A patch of helical surface that mixes greasy side chains with charged ones poses an awkward chemical problem. A binder has to shield the leucines and alanines from water without stranding the neighboring glutamates, arginine and lysine, which need either solvent or a polar partner. Our target, an XRE-family helix-turn-helix domain from a DNA-binding transcriptional regulator of Nitrobacteraceae, presents such a patch.

Target sequence: MKNANSVFGQVLSELRGAAALSQEELAHRSGIHRTYVSQVERGLKSPTITVVLQLSKALDTMPSEIMRLFENEMRK

The binder is a 116-residue nanobody, which starts as: EVQLVESGGGLVQPGRSLTLSCAASGFTLSDIVTGWYRQAPGKQRELVAAILGDYTNYADSVKGRFTISRDNAKNSIYLQMNSLRPEDTALYYCAAIRIAEGLDYWGQGTQVTVSS

Every structure and binding outcome described here is a computer prediction, and none is a measurement. Residues are numbered sequentially along each chain, with no antibody numbering scheme. Each mutant carries substitutions in the binder and is compared with the parent sequence, meaning the best design so far.

What does Y55→V do in CDR2, the nanobody's second binding loop?

Result: a predicted gain, and this mutant becomes the parent sequence. The starting design has no reliable placement on the target, whereas V55 settles against target L15, A18, A19, L59 and T61. A compact hydrophobic side chain plausibly fits this mostly nonpolar patch better than a long aromatic one with a polar tip.

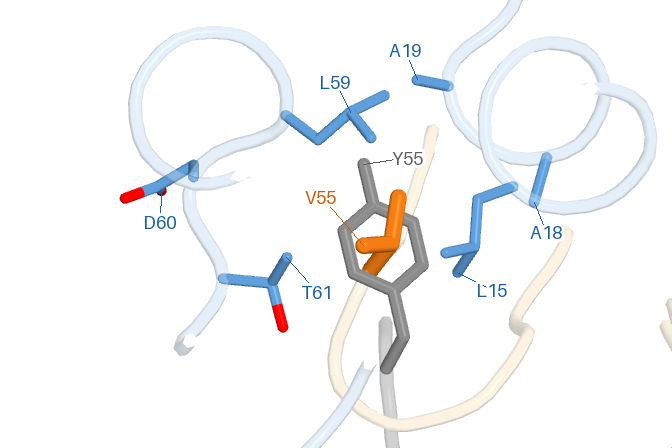
Y55→V, with the old side chain in gray, the new one in orange, and target residues including L15, A18, A19, L59 and T61 in blue. These views use one predicted model apiece and draw its polar contacts as dashes; the description keeps to bonds found in a majority of the models.

How do L52→V and G53→A fare together in the same loop?

Result: the mutant scores far below the parent sequence. Binder L52 had rested against target E14, L15 and L69, with G53 grazing E65 and R68, and now the nanobody cannot be placed with confidence. Valine may fall short of the surface, or alanine may crowd the turn, but the pair cannot tell us which.

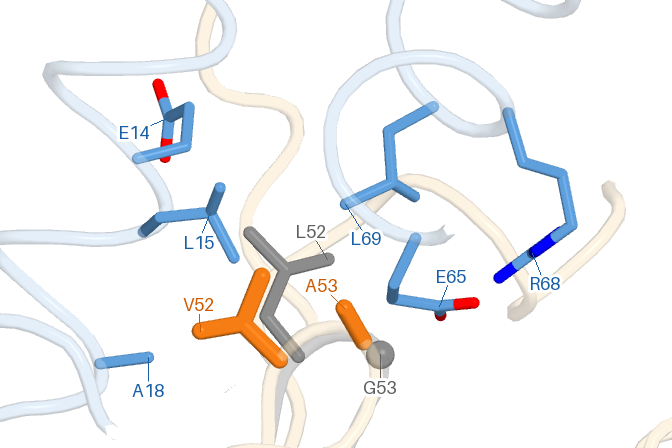
L52→V and G53→A, overlaid on the parent's pose near target E14, L15, E65, R68 and L69.

What about R98→N in CDR3?

Result: a large predicted loss. Binder R98 forms a salt bridge with target E73, despite the positive charge of K76 nearby. With asparagine, no dependable arrangement emerges, perhaps because a short, neutral amide offers neither the reach nor the charge to pair with that glutamate.

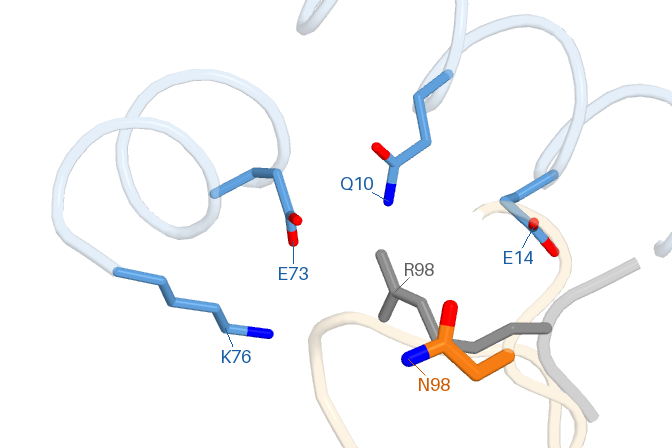
R98→N, overlaid on the parent's pose near target E73 and K76.

What happens with S30→D in CDR1 alongside G53→Y in CDR2?

Result: this pair scores far below the parent sequence. Binder S30 and G53 had only skimmed the target helix carrying E65, R68 and L69, and the mutant's position is uncertain. Aspartate could in principle pair with R68, while tyrosine needs much more room than glycine, but their effects are not separable.

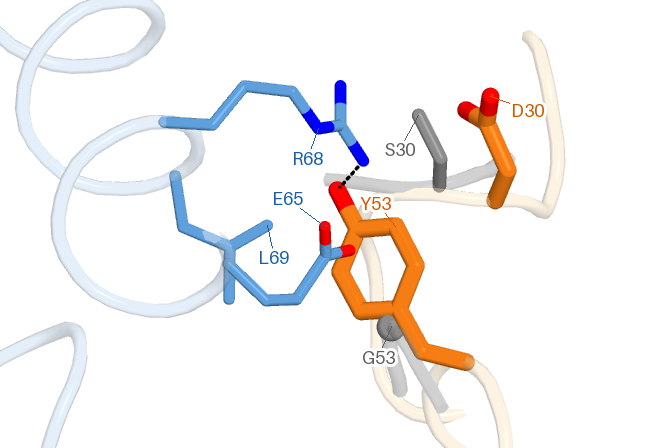
S30→D and G53→Y beside target E65, R68 and L69.

How do the same positions respond to S30→F and G53→K?

Result: the predicted loss is again large. The light contacts with that target helix give way to an unresolved complex. Every replacement of binder G53 so far adds bulk and restricts the backbone, which is a possible common cause, though each comes with another substitution.

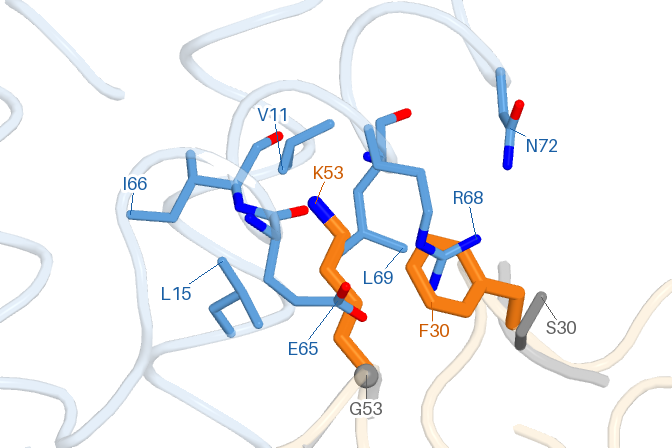
S30→F and G53→K, overlaid on the parent's pose near target L15, E65, R68, L69 and N72.

What follows from D54→Y in CDR2 with R98→S in CDR3?

Result: the mutant scores far below its parent. Binder D54 had leaned on target T61 and hydrogen-bonded to it, while R98 paired with target E73. No convincing complex remains. Losing the arginine could be enough, given the asparagine mutant, so the tyrosine's own effect is unknown.

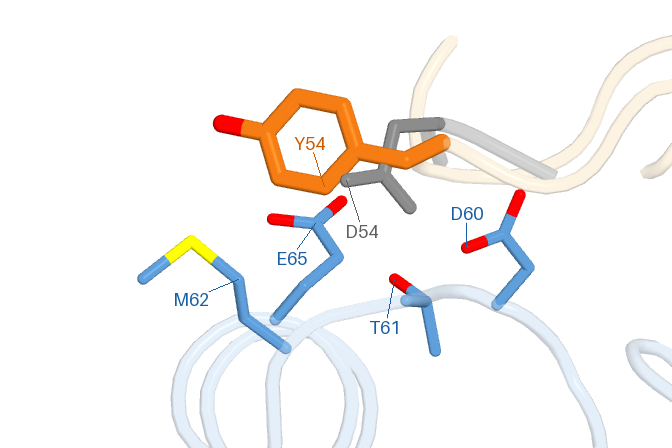
D54→Y beside target D60, T61, M62 and E65.

Does I97→W in CDR3 change the picture?

Result: a predicted loss. Binder I97 makes only glancing contact with target E14, yet tryptophan leaves the docking in doubt. So faint a contact explains little, though the large ring might disturb the shape of the loop.

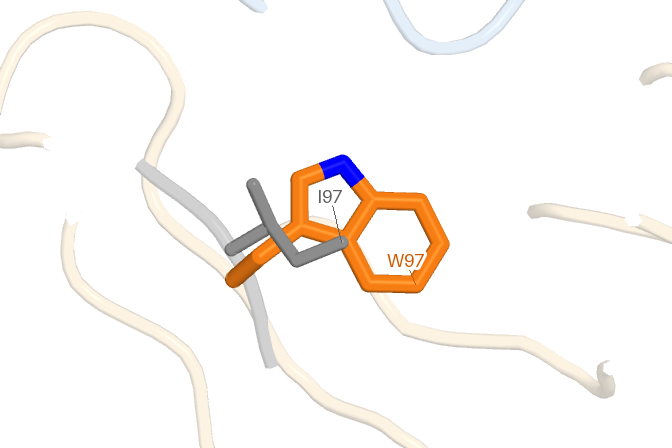
I97→W, with no target residue close enough to be drawn.

What does L52→R do by itself in CDR2?

Result: it scores far below the parent sequence. Leucine had lain against target E14, L15 and L69, and the arginine mutant finds no clear seat. Although E14 offers an opposite charge, a long, charged side chain is probably a poor match for the target leucines beside it.

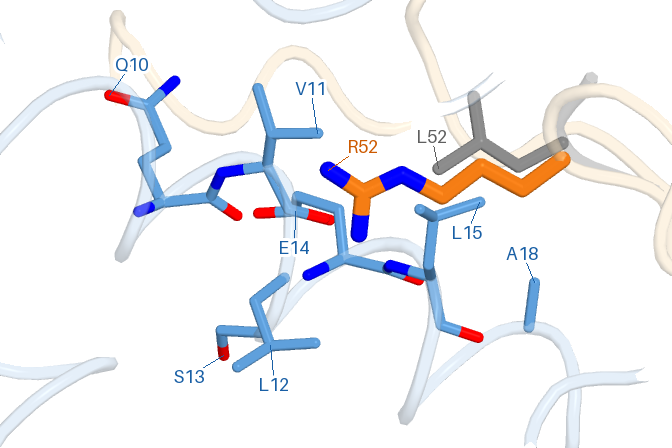
L52→R, overlaid on the parent's pose near target V11, E14, L15 and A18.

How does I32→F fare in CDR1?

Result: the mutant scores above the parent sequence and replaces it, carrying F32 forward with V55. Neither isoleucine nor phenylalanine keeps a steady contact with the target here, and binder D54 loses its packing against target T61 while keeping the hydrogen bond. The contacts do not explain the gain, although the ring might brace CDR1 from within.

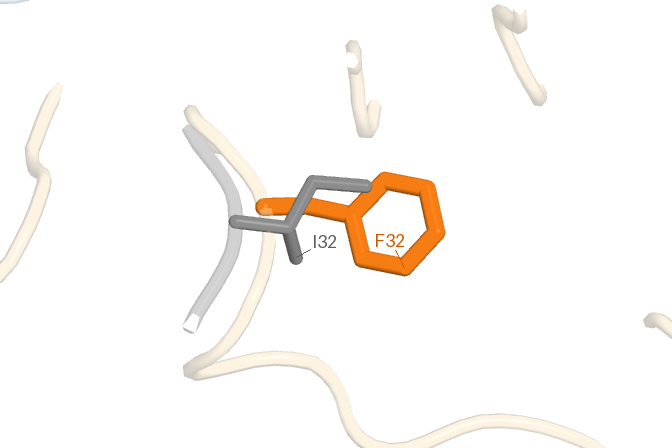
I32→F, with no target residue near enough to appear.

What comes of combining A50→L and L52→V in CDR2?

Result: a large predicted loss. Binder A50 had just brushed target A18, and L52 had covered target E14, L15 and L69. The mutant has no trustworthy orientation. Leucine might crowd position 50 while valine leaves a gap at 52, but neither is tested alone.

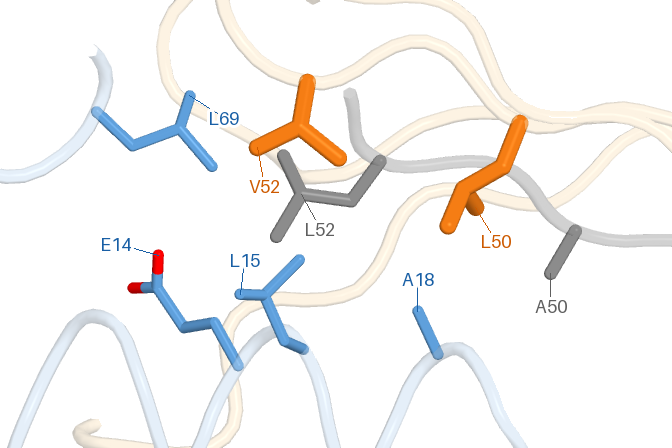
A50→L and L52→V beside target E14, L15, A18 and L69.

And L52→H on its own?

Result: histidine scores far below leucine. The snug fit against target E14, L15 and L69 gives way to an uncertain placement. Histidine is roughly leucine's size but flat and polar, which suggests that shape and hydrophobicity matter here beyond simple volume.

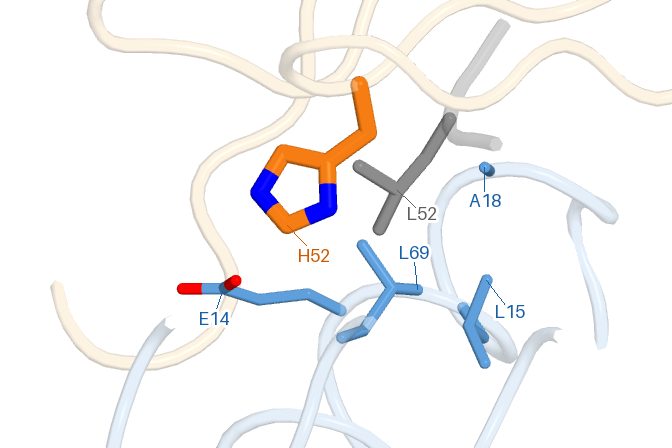
L52→H beside target E14, L15, A18 and L69.

What is the effect of D54→N in CDR2?

Result: essentially a tie, so the parent sequence keeps D54. The aspartate hydrogen-bonds to target T61 but sits near the equally negative E65. Asparagine removes that repulsion and makes a backbone hydrogen bond with E65 instead of the bond to T61, changes that may roughly cancel.

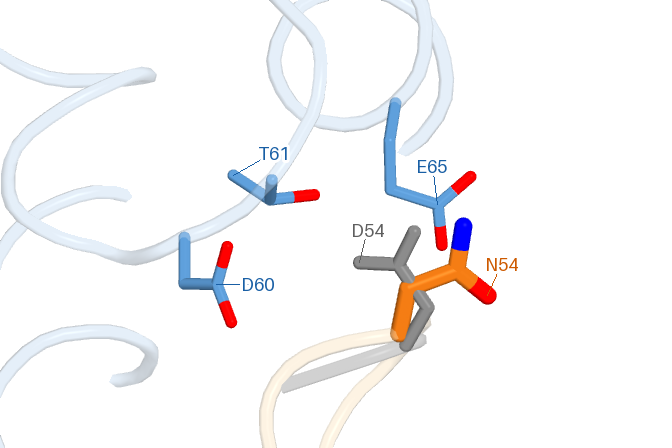
D54→N beside target D60, T61 and E65.

How does CDR1 respond to V33→Y?

Result: the predicted loss is large. Binder V33 nestles against target E14 and A18, one helical turn apart, and with tyrosine the complex is no longer well defined. Alanine lets a partner come close to the helix, so there may be too little room for an aromatic ring.

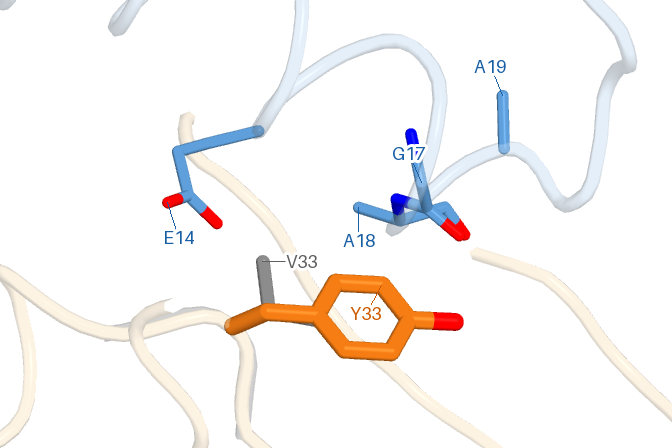
V33→Y, overlaid on the parent's pose near target E14, G17, A18 and A19.

What about D31→Q, also in CDR1?

Result: this mutant scores far below the parent sequence. Binder D31 forms a salt bridge with target K76, whereas glutamine manages only a faint contact with target N72. The amide can still hydrogen-bond, so the missing negative charge is a likely cause, though the extra length could also matter.

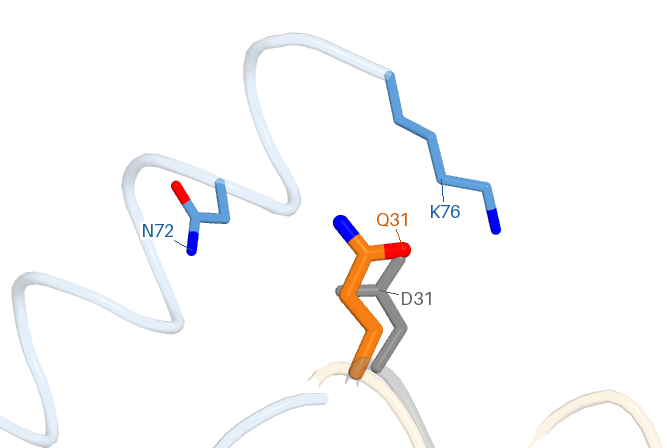
D31→Q beside target N72 and K76.

What do I99→V and A100→S do together in CDR3?

Result: they bring a large predicted loss. In the parent, both binder residues make backbone hydrogen bonds with target E14, while I99 presses against E14 and A100 against target Q10. The mutant cannot be positioned reliably. Its backbone chemistry is unchanged, so altered side-chain packing may unsettle the loop, with neither substitution singled out.

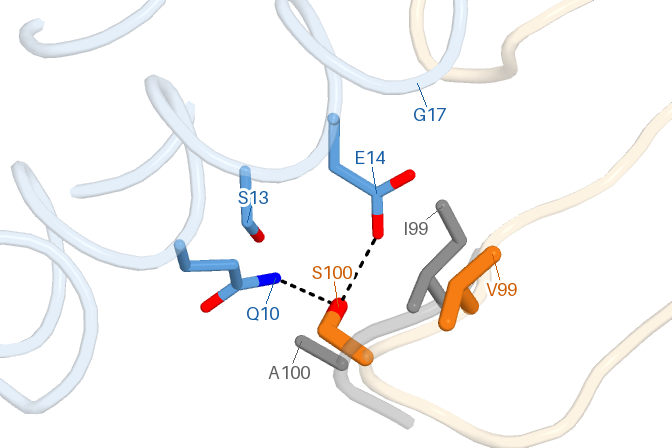
I99→V and A100→S beside target Q10, S13, E14 and G17.

Where does R98→K leave the design?

Result: lysine scores below arginine. It keeps the salt bridge with target E73 and stays near the like charge of K76, so the contacts do not account for the difference. Arginine's broad guanidinium group may offer better hydrogen-bond geometry than lysine's amine.

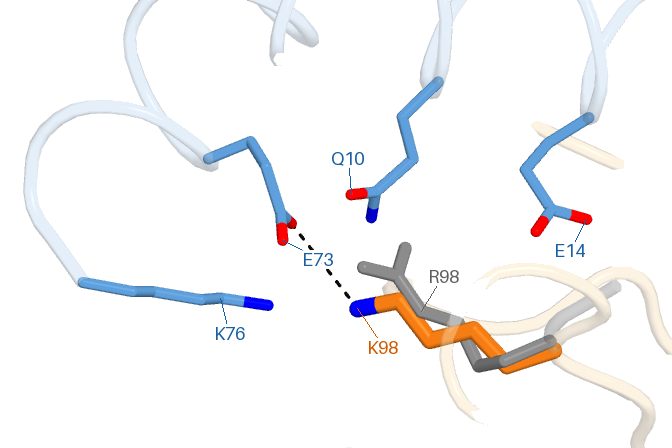
R98→K beside target Q10, E14, E73 and K76.

What happens when V33→I in CDR1 joins D54→L in CDR2?

Result: a predicted gain, and both substitutions enter the parent sequence. Binder I33 retains valine's contacts with target E14 and A18 and also reaches G17. Binder L54 gives up the hydrogen bond to target T61 and lies against E65 without aspartate's repulsion, while L52 loses its packing against target L69. Since removing the charge with asparagine made little difference, improved packing is a reasonable guess, but either substitution could be responsible.

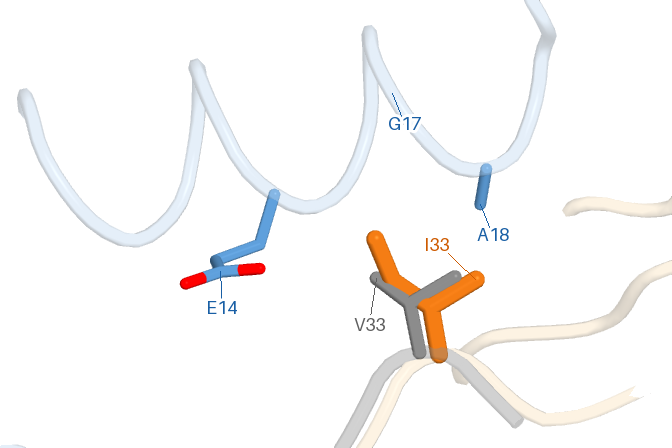
V33→I beside target E14, G17 and A18.

How do L52→K in CDR2 and I99→K in CDR3 fare as a pair?

Result: they score far below the parent sequence. Binder K52 keeps leucine's contacts with target E14 and L15 and adds a salt bridge to E14. Binder R98 also gains a salt bridge to E14, and L54 a backbone hydrogen bond with target E65.

However, K99 merely grazes target G17, losing isoleucine's packing and backbone hydrogen bond with E14. Binder A100 loses its backbone bond to E14 too, and D31 its hydrogen bond to target N72. The new charge pairs apparently cannot make up for the lost fit.

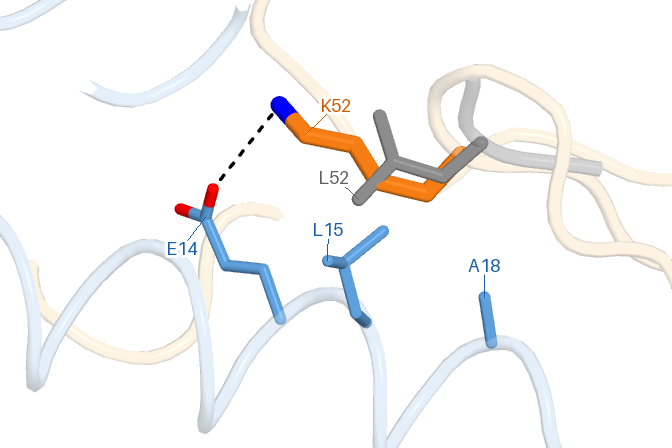
L52→K beside target E14, L15 and A18.

What does CDR2 make of L52→I with G53→R?

Result: a large predicted loss. Binder L52 had sat against target E14 and L15, with G53 lightly touching E65, R68 and L69, and the mutant has no settled place on the target. Isoleucine's branch near the backbone or arginine's bulk could each spoil the fit.

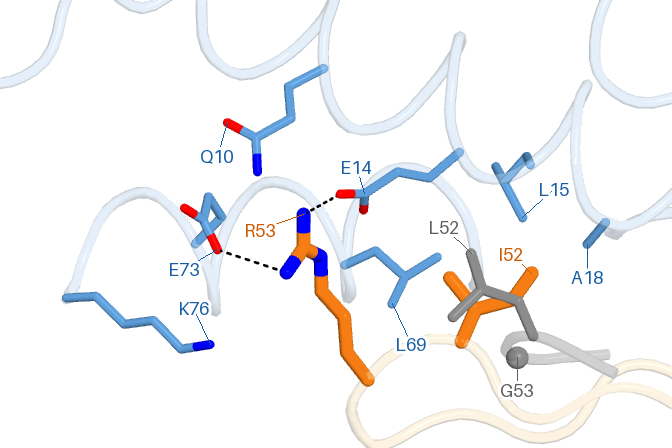
L52→I and G53→R with target residues including E14, L15, L69 and E73.

The best design overall combines Y55→V, I32→F, V33→I and D54→L. It scores far above the starting nanobody, though its interface is predicted with only moderate confidence.

Final sequence: EVQLVESGGGLVQPGRSLTLSCAASGFTLSDFITGWYRQAPGKQRELVAAILGLVTNYADSVKGRFTISRDNAKNSIYLQMNSLRPEDTALYYCAAIRIAEGLDYWGQGTQVTVSS

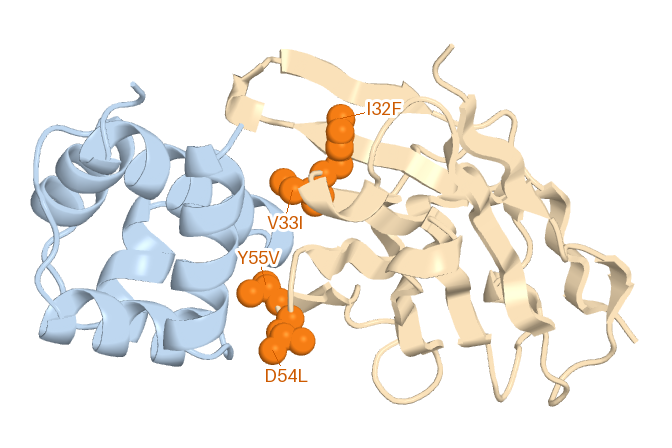
The whole final complex, with the target in pale blue, the binder in pale orange and the side chains that differ from the start as orange spheres.

For this target, the predictions favor modest aliphatic side chains over the nonpolar patch. Binder V55 covers target L15, A18, A19 and T61, I33 fits against E14, G17 and A18, and L52 meets E14 and L15. Position 54 is more flexible, accommodating aspartate, asparagine or, alongside I33, leucine. Phenylalanine is favored at 32 without any steady target contact.

Around that core, the predictions favor precisely placed polar partners: binder D31 for target K76 and N72, arginine at 98 for target E73, and the backbone at I99 and A100 for target E14. They disfavor tyrosine at 33 or 55, polar or charged replacements for L52, and neutral amides at 31 or 98. Glycine looks safest at 53, although its replacements appear only in pairs. Extra salt bridges appear to be a poor trade if they cost CDR3 its modelled hold on target E14.